The target is 2-iminobutanoate/2-iminopropanoate deaminase.

Target sequence: MEITRLHVGKRLSEVAIHNNTIYLAGQIAEDTTQGIVGQTREVLGHVDRLLMEAGSDKTCILSCQIYIADMKDFDGMNEVWDDWVASGHTPPRATVEAKLANPACLVEIVIIAAER

Starting nanobody, numbered sequentially along the chain: QVQLQESGGGLVQAGGSLRLSCAASGSTSGLSYTGWYRQAPGKQRELLASIIGPSRLKYADSVKDRFTISRDNAKNTVYLQINSLKPEDTAVYYCNSSIGREGGKYLEYWGQGTQVTVSS

Co-folded model of the target and the binder:
Amino acid sequence: MEITRLHVGKRLSEVAIHNNTIYLAGQIAEDTTQGIVGQTREVLGHVDRLLMEAGSDKTCILSCQIYIADMKDFDGMNEVWDDWVASGHTPPRATVEAKLANPACLVEIVIIAAER
Amino acid sequence: QVQLQESGGGLVQAGGSLRLSCAASGSTSGLSYTGWYRQAPGKQRELLASIIGPSRLKYADSVKDRFTISRDNAKNTVYLQINSLKPEDTAVYYCNSSIGREGGKYLEYWGQGTQVTVSS
């Protein structure tokens, strides 16, 4: 099966699709002056859009890895997540603290999903 | 900066066909997705067909036997062939595309729309 790539740049692609499985690049906020709630909303909006472009949606997420710069933000991230996640279709999720590549980023989310 | 322009709409009798065009201009090299949508007055915008990456196609079940999406890369144009038209296909038809960044800002583009009116 061929690999379909979306939004191909010099260093990375935002999406790769292979064998009915969708892989998203790590998603971060653009406006990093926001706190954890604002940044998480942006990140999840990017996830929603990229999954839609790939022919899927958040009900089809197979794996979710969350990186938070500081675990003090765990509750704020979850406030946004709990409002966003598809009832009855919550994905497997792991959340860990990590030093992110851009120090102003508070959260990064990596998604693998199935095609719808 | 990308600009999308739809064309090819018009008045057509039931059973007829039209070919809609979505021409992209400007900084188009980053576009990976094009979706065709329609919106009738008072209704929600609905996705009809999409080209995902270089060749992957998807269709809404309601139109997959009548509508065909295609692309001419030389012209930076995506087409929607709409056949066996019915009065319920009357709507403004829009195309949508996007440019993503390296996990950053996501730029979405919509055209102005082209009206399709199907008479009985």
């Amino acid at each position: 099966m061929e690999i379909t790539r979306l939004h191909v740049g010099k260093r990375l692609s935002e999406v790769a699709i292979h064998n009915n499985t969708i892989y998203l690049a790590g998603q971060i906020a653009e406006d990093t002056t926001q706190g954890i709630v604002g940044q998480t909303r942006e990140v999840l909006g990017h996830v929603d859009r990229l999954l839609m472009e790939a022919g899927s949606d958040k009900t089809c997420i197979l794996s979710c890895q969350i990186y938070i710069a500081d675990m003090k933000d765990f509750d704020g991230m979850n406030e946004v997540w709990d409002d966003w996640v598809a009832s009855g279709h919550t994905p497997p999720r792991a959340t860990v603290e990590a030093k992110l590549a851009n120090p102003a980023c508070l959260v990064e989310i990596v998604i693998i999903a199935a095609e719808r | 900066q990308v600009q999308l322009q739809e064309s090819g709409g018009g008045l057509v009798q039931a059973g007829g066909s039209l070919r809609l065009s979505c021409a992209a201009s400007g900084s188009t090299s980053g576009l990976s997705y094009t979706g065709w949508y329609r919106q009738a007055p008072g209704k929600q915008r609905e996705l009809l067909a999409s080209i995902i990456g270089p060749s992957r196609l998807k269709y809404a079940d309601s139109v997959k036997d009548r509508f065909t999406i295609s692309r001419d890369n030389a012209k930076n144009t995506v087409y929607l062939q709409i056949n066996s038209l019915k009065p319920e296909d009357t709507a403004v038809y829009y195309c949508n595309s996007s440019i993503g960044r390296e996990g950053g800002k996501y730029l979405e583009y919509w055209g102005q729309g082209t009206q399709v009116t199907v008479s009985s």

All structures and binding outcomes here are computed predictions, with no measured affinities behind them.

## Design 1: R56T and K105N

If we introduce R56T and K105N, the prediction is much looser binding. In the parent, Arg56 of CDR2 lies against target Ile17 and forms a salt bridge with target Glu115, while Lys105 of CDR3 rests on target Glu30. The variant cannot be placed reliably on the target. Shorter, neutral side chains probably serve these acidic neighbors poorly, though neither mutation is tested alone.

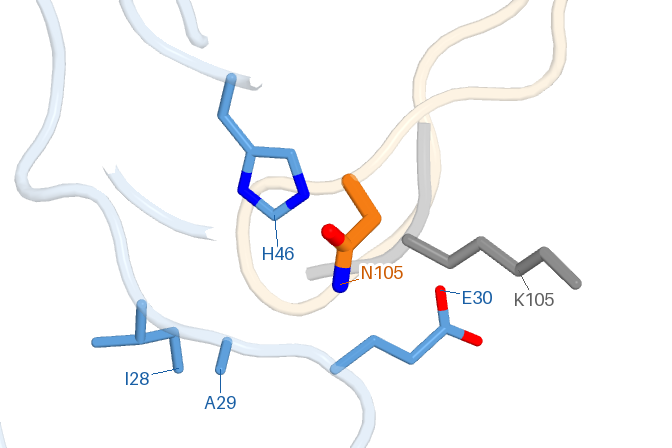
K105N beside target Ile28, Ala29, Glu30 and His46, with the old side chain gray, the new one orange and target residues blue. Each close-up shows one of several predicted models, with close polar atoms joined by dashes; the text follows the consensus of the predictions, so the two can differ.

## Design 2: K58N, G100S and E102I

Given K58N, G100S and E102I, the variant is expected to fall short of the parent in binding. CDR2 residue 58 is peripheral either way, and in CDR3, Ile102 keeps the contact that glutamate makes with target Leu12. Ser100 touches target His7 but lacks the backbone hydrogen bond that glycine makes to it. That loss may contribute, despite a new hydrogen bond from binder Ser98 to target Arg49.

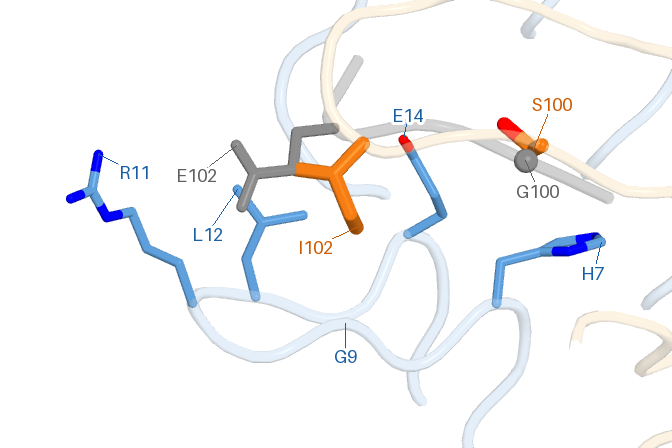
E102I and G100S near target His7, Arg11, Leu12 and Glu14.

## Design 3: S32T

If the binder carries S32T, it is predicted to bind less strongly. Ser32 in CDR1 sits against target Leu6 and hydrogen-bonds to the backbone of target His7. Threonine keeps the first contact and loses the second, suggesting that its extra methyl group makes the hydroxyl harder to position. The parent keeps serine.

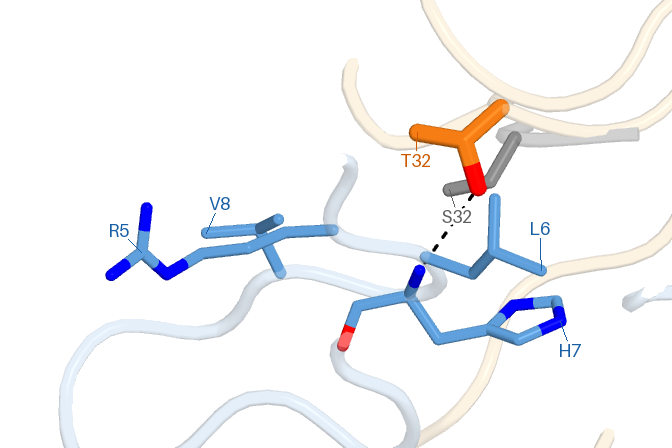
S32T alongside target Leu6, His7 and Val8.

## Design 4: N96L and R101L

With N96L and R101L in CDR3, we expect binding to hold about steady. Leu96 gives up the asparagine's hydrogen bond to target Arg49, and residue 101 only grazes target Glu14 in either form. Binder Tyr106 also loses its hydrogen bond to Arg49, while the backbone of binder Gly104 gains one to target His46. These changes may offset each other, and the parent stays.

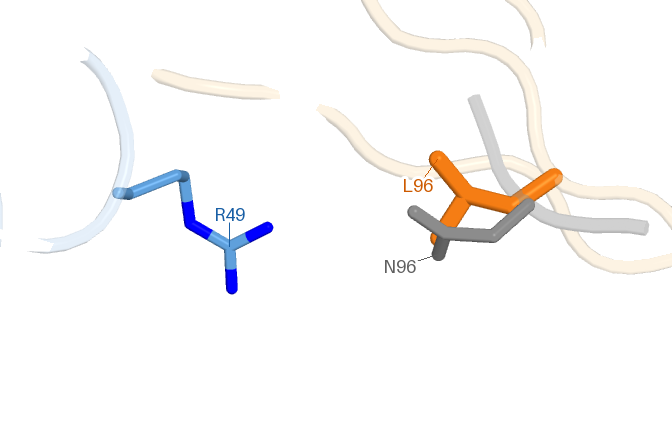
N96L next to target Arg49.

## Design 5: S98E, G100D and G103N

Given S98E, G100D and G103N, predicted binding falls far below the parent's, and no dependable binding mode emerges. In the parent's CDR3, Ser98 hydrogen-bonds to target Glu53, Gly100 bonds to target His7, and Gly103 brushes target Ile28. Glutamate at 98 would put like charges together, and replacing both glycines may restrict the loop. Either could contribute.

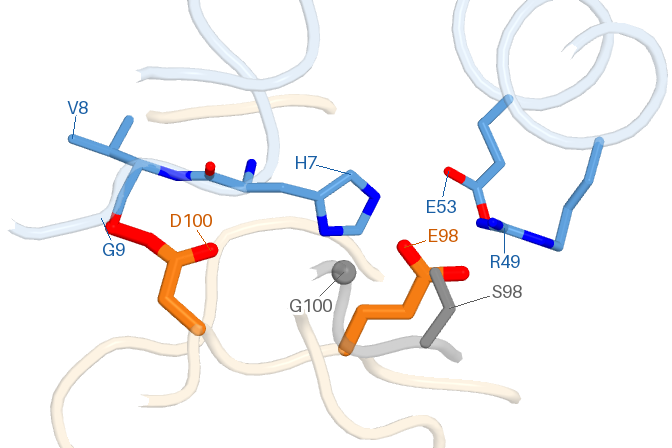
S98E and G100D near target His7, Arg49 and Glu53.

## Design 6: Y33R and N96R

If the binder takes Y33R and N96R, it is expected to bind far less strongly. The parent's Tyr33, in CDR1, covers Met52 and Glu53 on the target helix, and Asn96 hydrogen-bonds to Arg49 of that helix. The variant's placement is uncertain. Plausibly it suffers from losing the aromatic ring, from bringing a positive charge up to Arg49, or both.

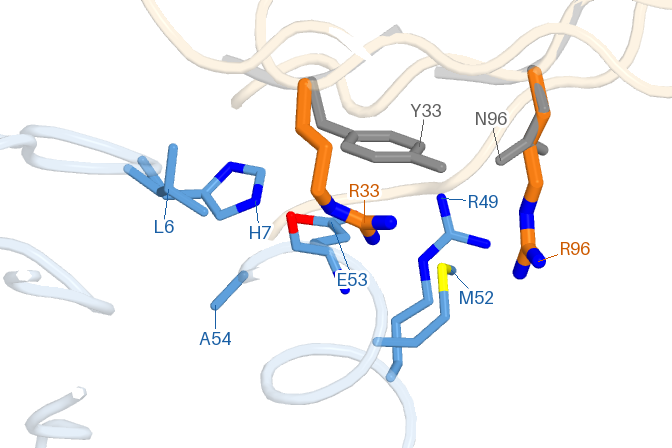
Y33R and N96R laid onto the parent's pose, near target Arg49, Met52 and Glu53.

## Design 7: S32F, G100S and Y106E

If we introduce S32F, G100S and Y106E, modelled binding becomes much looser, with no trustworthy pose. Phenylalanine cannot make Ser32's hydrogen bond to the target His7 backbone, and G100S again alters the other link to His7. The parent's Tyr106, in CDR3, leans on target Arg49 and hydrogen-bonds to it and to target Glu53. Glutamate might suit Arg49 but repel Glu53. The individual effects cannot be separated.

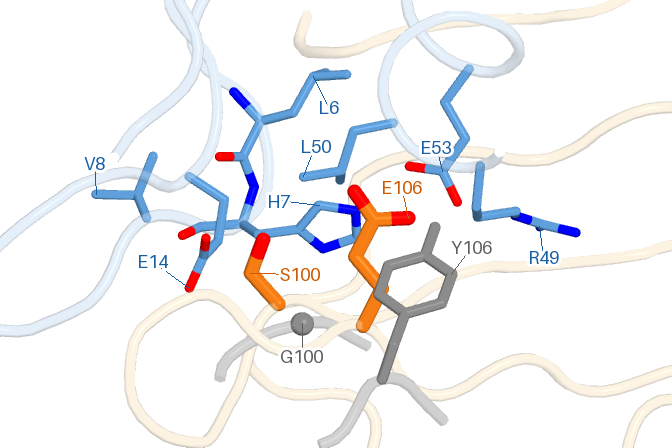
Y106E and G100S laid onto the parent's pose, near target His7, Arg49 and Glu53.

## Design 8: G30I

Given G30I, the variant is expected to surpass the parent in binding. Gly30 in CDR1 only skims target His7, and isoleucine makes no consistent contact with the target, so the contacts do not explain the gain. A branched residue may limit the loop's flexibility. This design becomes the parent.

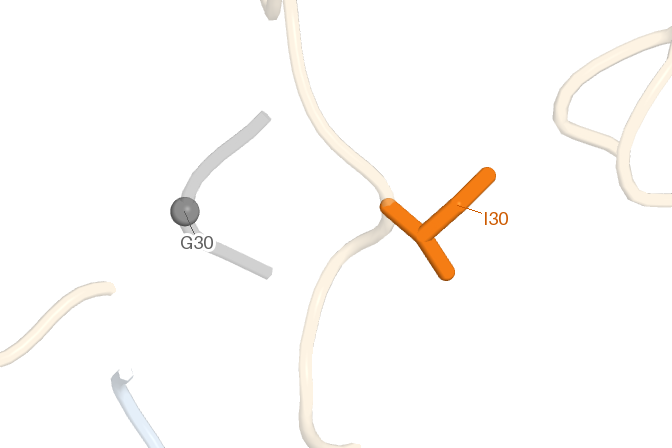
G30I, with the old binder laid onto the new pose and no target residue close enough to draw.

## Design 9: I52R

If the binder carries I52R, it is predicted to bind far less strongly. Ile52 in CDR2 nestles between target Leu6, on a strand, and target Glu53 and Ala54, on the helix. With arginine, the complex cannot be modelled with confidence. Despite the nearby glutamate, this site seems to need a compact hydrophobic side chain.

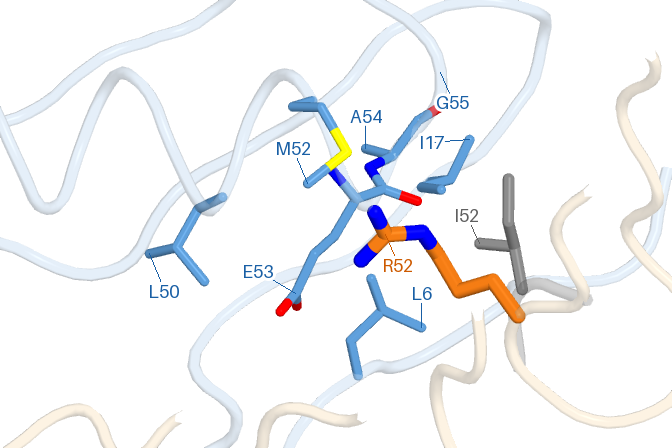
I52R laid onto the parent's pose, near target Leu6, Glu53 and Ala54.

## Design 10: I30S and E108L

With I30S and E108L, we expect much looser binding, and the pose becomes unreliable. I30S undoes the helpful isoleucine, which has no lasting target contact. E108L removes a CDR3 glutamate that lies along target Arg49 and forms a salt bridge with it. Both losses may matter.

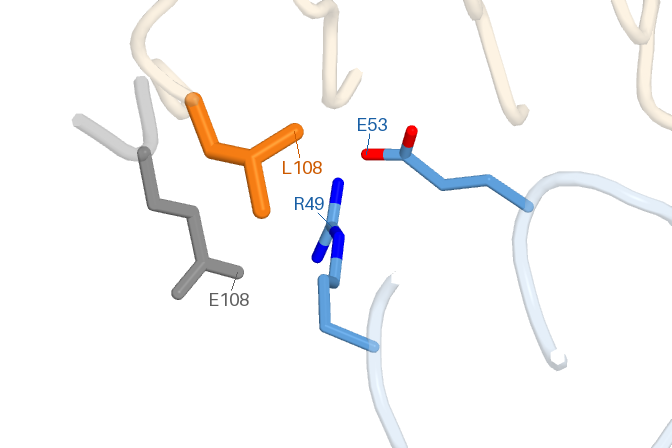
E108L laid onto the parent's pose, near target Arg49 and Glu53.

## Design 11: E108L

Given E108L alone, the variant is expected to fall far short of the parent in binding, again without a credible pose. This mutation is therefore damaging even with Ile30 present. Leucine cannot pair with the charge of target Arg49, and this parent appears to depend on that salt bridge.

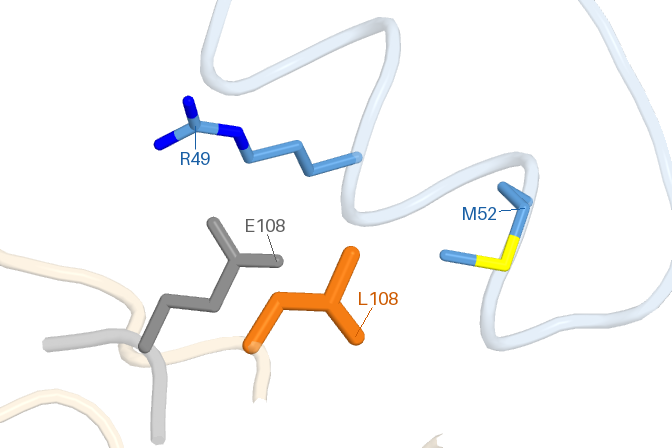
E108L beside target Arg49 and Met52.

## Design 12: I99R and G100Y

If the binder takes I99R and G100Y, it is predicted to bind more strongly. Residue 99 stays at the fringe of target His7. Tyr100 keeps glycine's backbone hydrogen bond to His7 and adds a ring that fits among target His7, Glu14, His46, Arg49 and Leu50. The backbone of binder Gly104 also gains a hydrogen bond to His46. Filling this space between the target's loop, strand and helix is a plausible source of the gain, although Arg99 may contribute. Both mutations are carried forward.

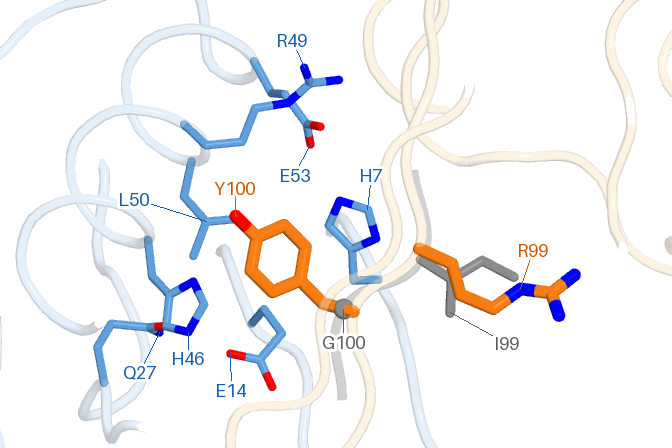
G100Y and I99R near target His7, Glu14, His46, Arg49 and Leu50.

## Design 13: T34M, L107N and E108L

If we introduce T34M, L107N and E108L, the prediction is tighter binding. Residues 34 in CDR1 and 107 in CDR3 have no persistent target contact before or after. Leu108 loses the salt bridge but still lies along target Arg49. Binder Ser32 trades close packing with target His7 for another hydrogen bond to it, and binder Tyr106 no longer leans on Arg49.

The contrast with design 11 shows that the effect of E108L depends on context. Tyr100 may now anchor CDR3 well enough to spare the salt bridge, or Met34 and Asn107 may compensate indirectly. No single mutation can be credited, and all three enter the parent.

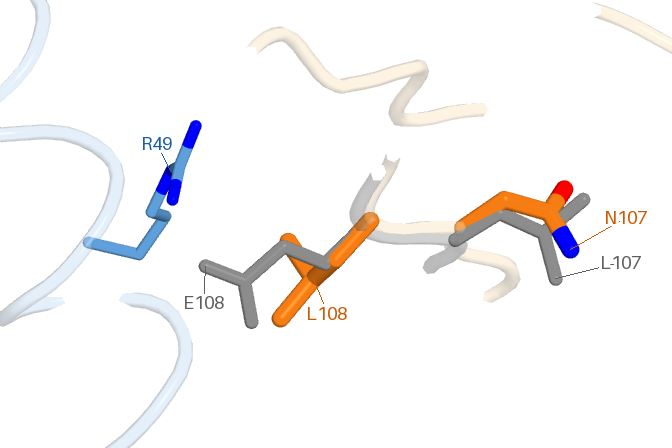
E108L and L107N near target Arg49.

## Design 14: K58R and Y100V

Given K58R and Y100V, the variant is expected to trail the parent in binding. Where lysine hardly engages the target, Arg58 hydrogen-bonds to the backbones of target Gly55 and Arg116, but brings its charge close to that of Arg116. Val100 touches target His7 and Glu14, yet loses the backbone hydrogen bond and the reach to the helix. Binder Glu102 also loses its salt bridge with target Arg11 and its contact with Leu12. An underfilled site and charge repulsion are both possible causes.

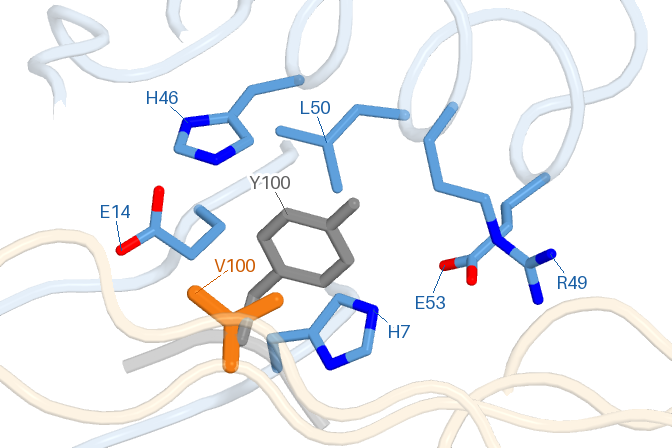
Y100V near target His7, Glu14, His46, Arg49 and Leu50.

## Design 15: S32D, R99S and Y100G

If the binder carries S32D, R99S and Y100G, it is predicted to bind far less strongly. Asp32 hydrogen-bonds to the backbones of target His7 and Val8 but lacks serine's additional bond to His7, and Ser99 remains marginal. Gly100 retains the backbone bond to His7 while vacating the space the ring fills, a likely contributor. Binder Arg101 gains a salt bridge with target Glu14, but the binder's Tyr33, Asn96 and Glu102 lose their links to target Met52, Arg49 and Arg11, respectively.

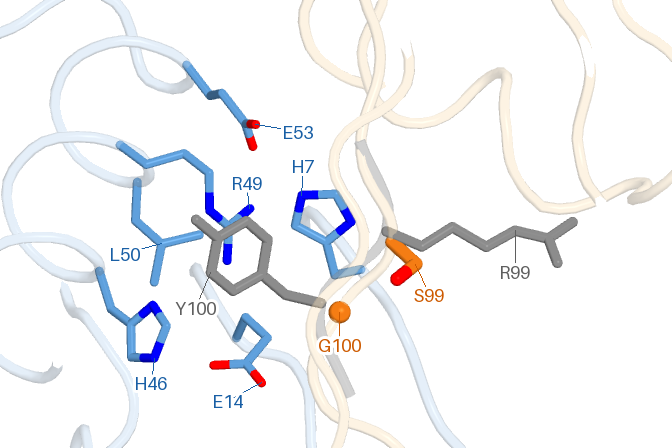
Y100G and R99S near target His7, Glu14, His46, Arg49 and Leu50.

## Design 16: S32T and Y100R

With S32T and Y100R, we expect much looser binding. Thr32 keeps the bond to the target His7 backbone this time, but loses serine's additional one. Arg100 retains the backbone bond to His7, forms a salt bridge with target Glu14 and hydrogen-bonds to target Gln27. However, it gives up the contacts with target His46, Arg49 and Leu50, and binder Glu102 again loses target Arg11. The new polar contacts may be a poor exchange for the ring, though S32T is also unfavorable alone in design 3.

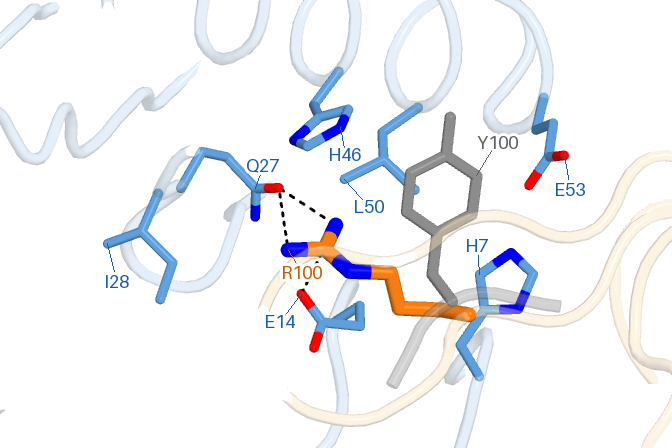
Y100R near target His7, Glu14, Gln27, His46 and Leu50.

## What this target wants

The best is design 13, carrying G30I, T34M, I99R, G100Y, L107N and E108L. It is predicted to bind far better than the starting nanobody, with a confidently modelled interface.

Final sequence: QVQLQESGGGLVQAGGSLRLSCAASGSTSILSYMGWYRQAPGKQRELLASIIGPSRLKYADSVKDRFTISRDNAKNTVYLQINSLKPEDTAVYYCNSSRYREGGKYNLYWGQGTQVTVSS

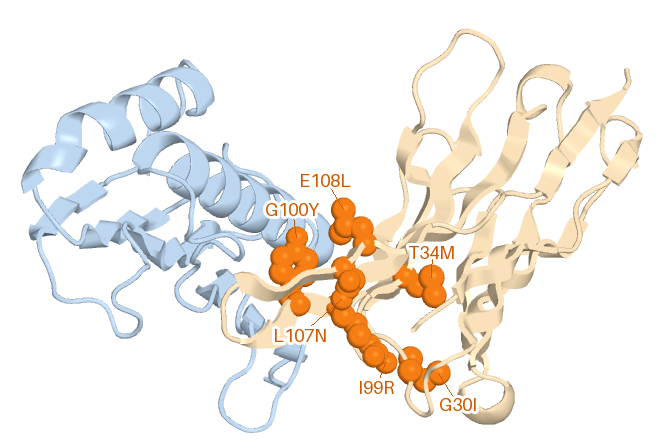
The final complex, with the target pale blue, the binder pale orange and side chains that differ from the start as orange spheres.

The predictions favor a binder that spans the target's Leu6–His7 segment and the helix face from His46 to Ala54. Tyrosine at binder position 100 bridges the two, and designs replacing it with valine, glycine or arginine all fare worse, though each has other mutations. Small, polar Ser32 suits His7, and compact, hydrophobic Ile52 suits Leu6 and Ala54. Ile30 helps without a consistent contact.

Along the helix, the favored binder has aromatic Tyr33 against target Met52 and Glu53, Tyr106 against His46, and neutral, polar Ser98 and Asn96 bonding to Glu53 and Arg49, although Asn96 appears replaceable. At the edges, binder Arg56, Glu102 and Lys105 meet the opposite charges of target Glu115, Arg11 and Glu30.

The predictions argue against arginine at 52 and a larger residue at 32, and more tentatively against placing like charges near target Arg49, Glu53 or Arg116. Glutamate is the safer choice at binder position 108, since leucine is tolerated only alongside the other mutations of the final design.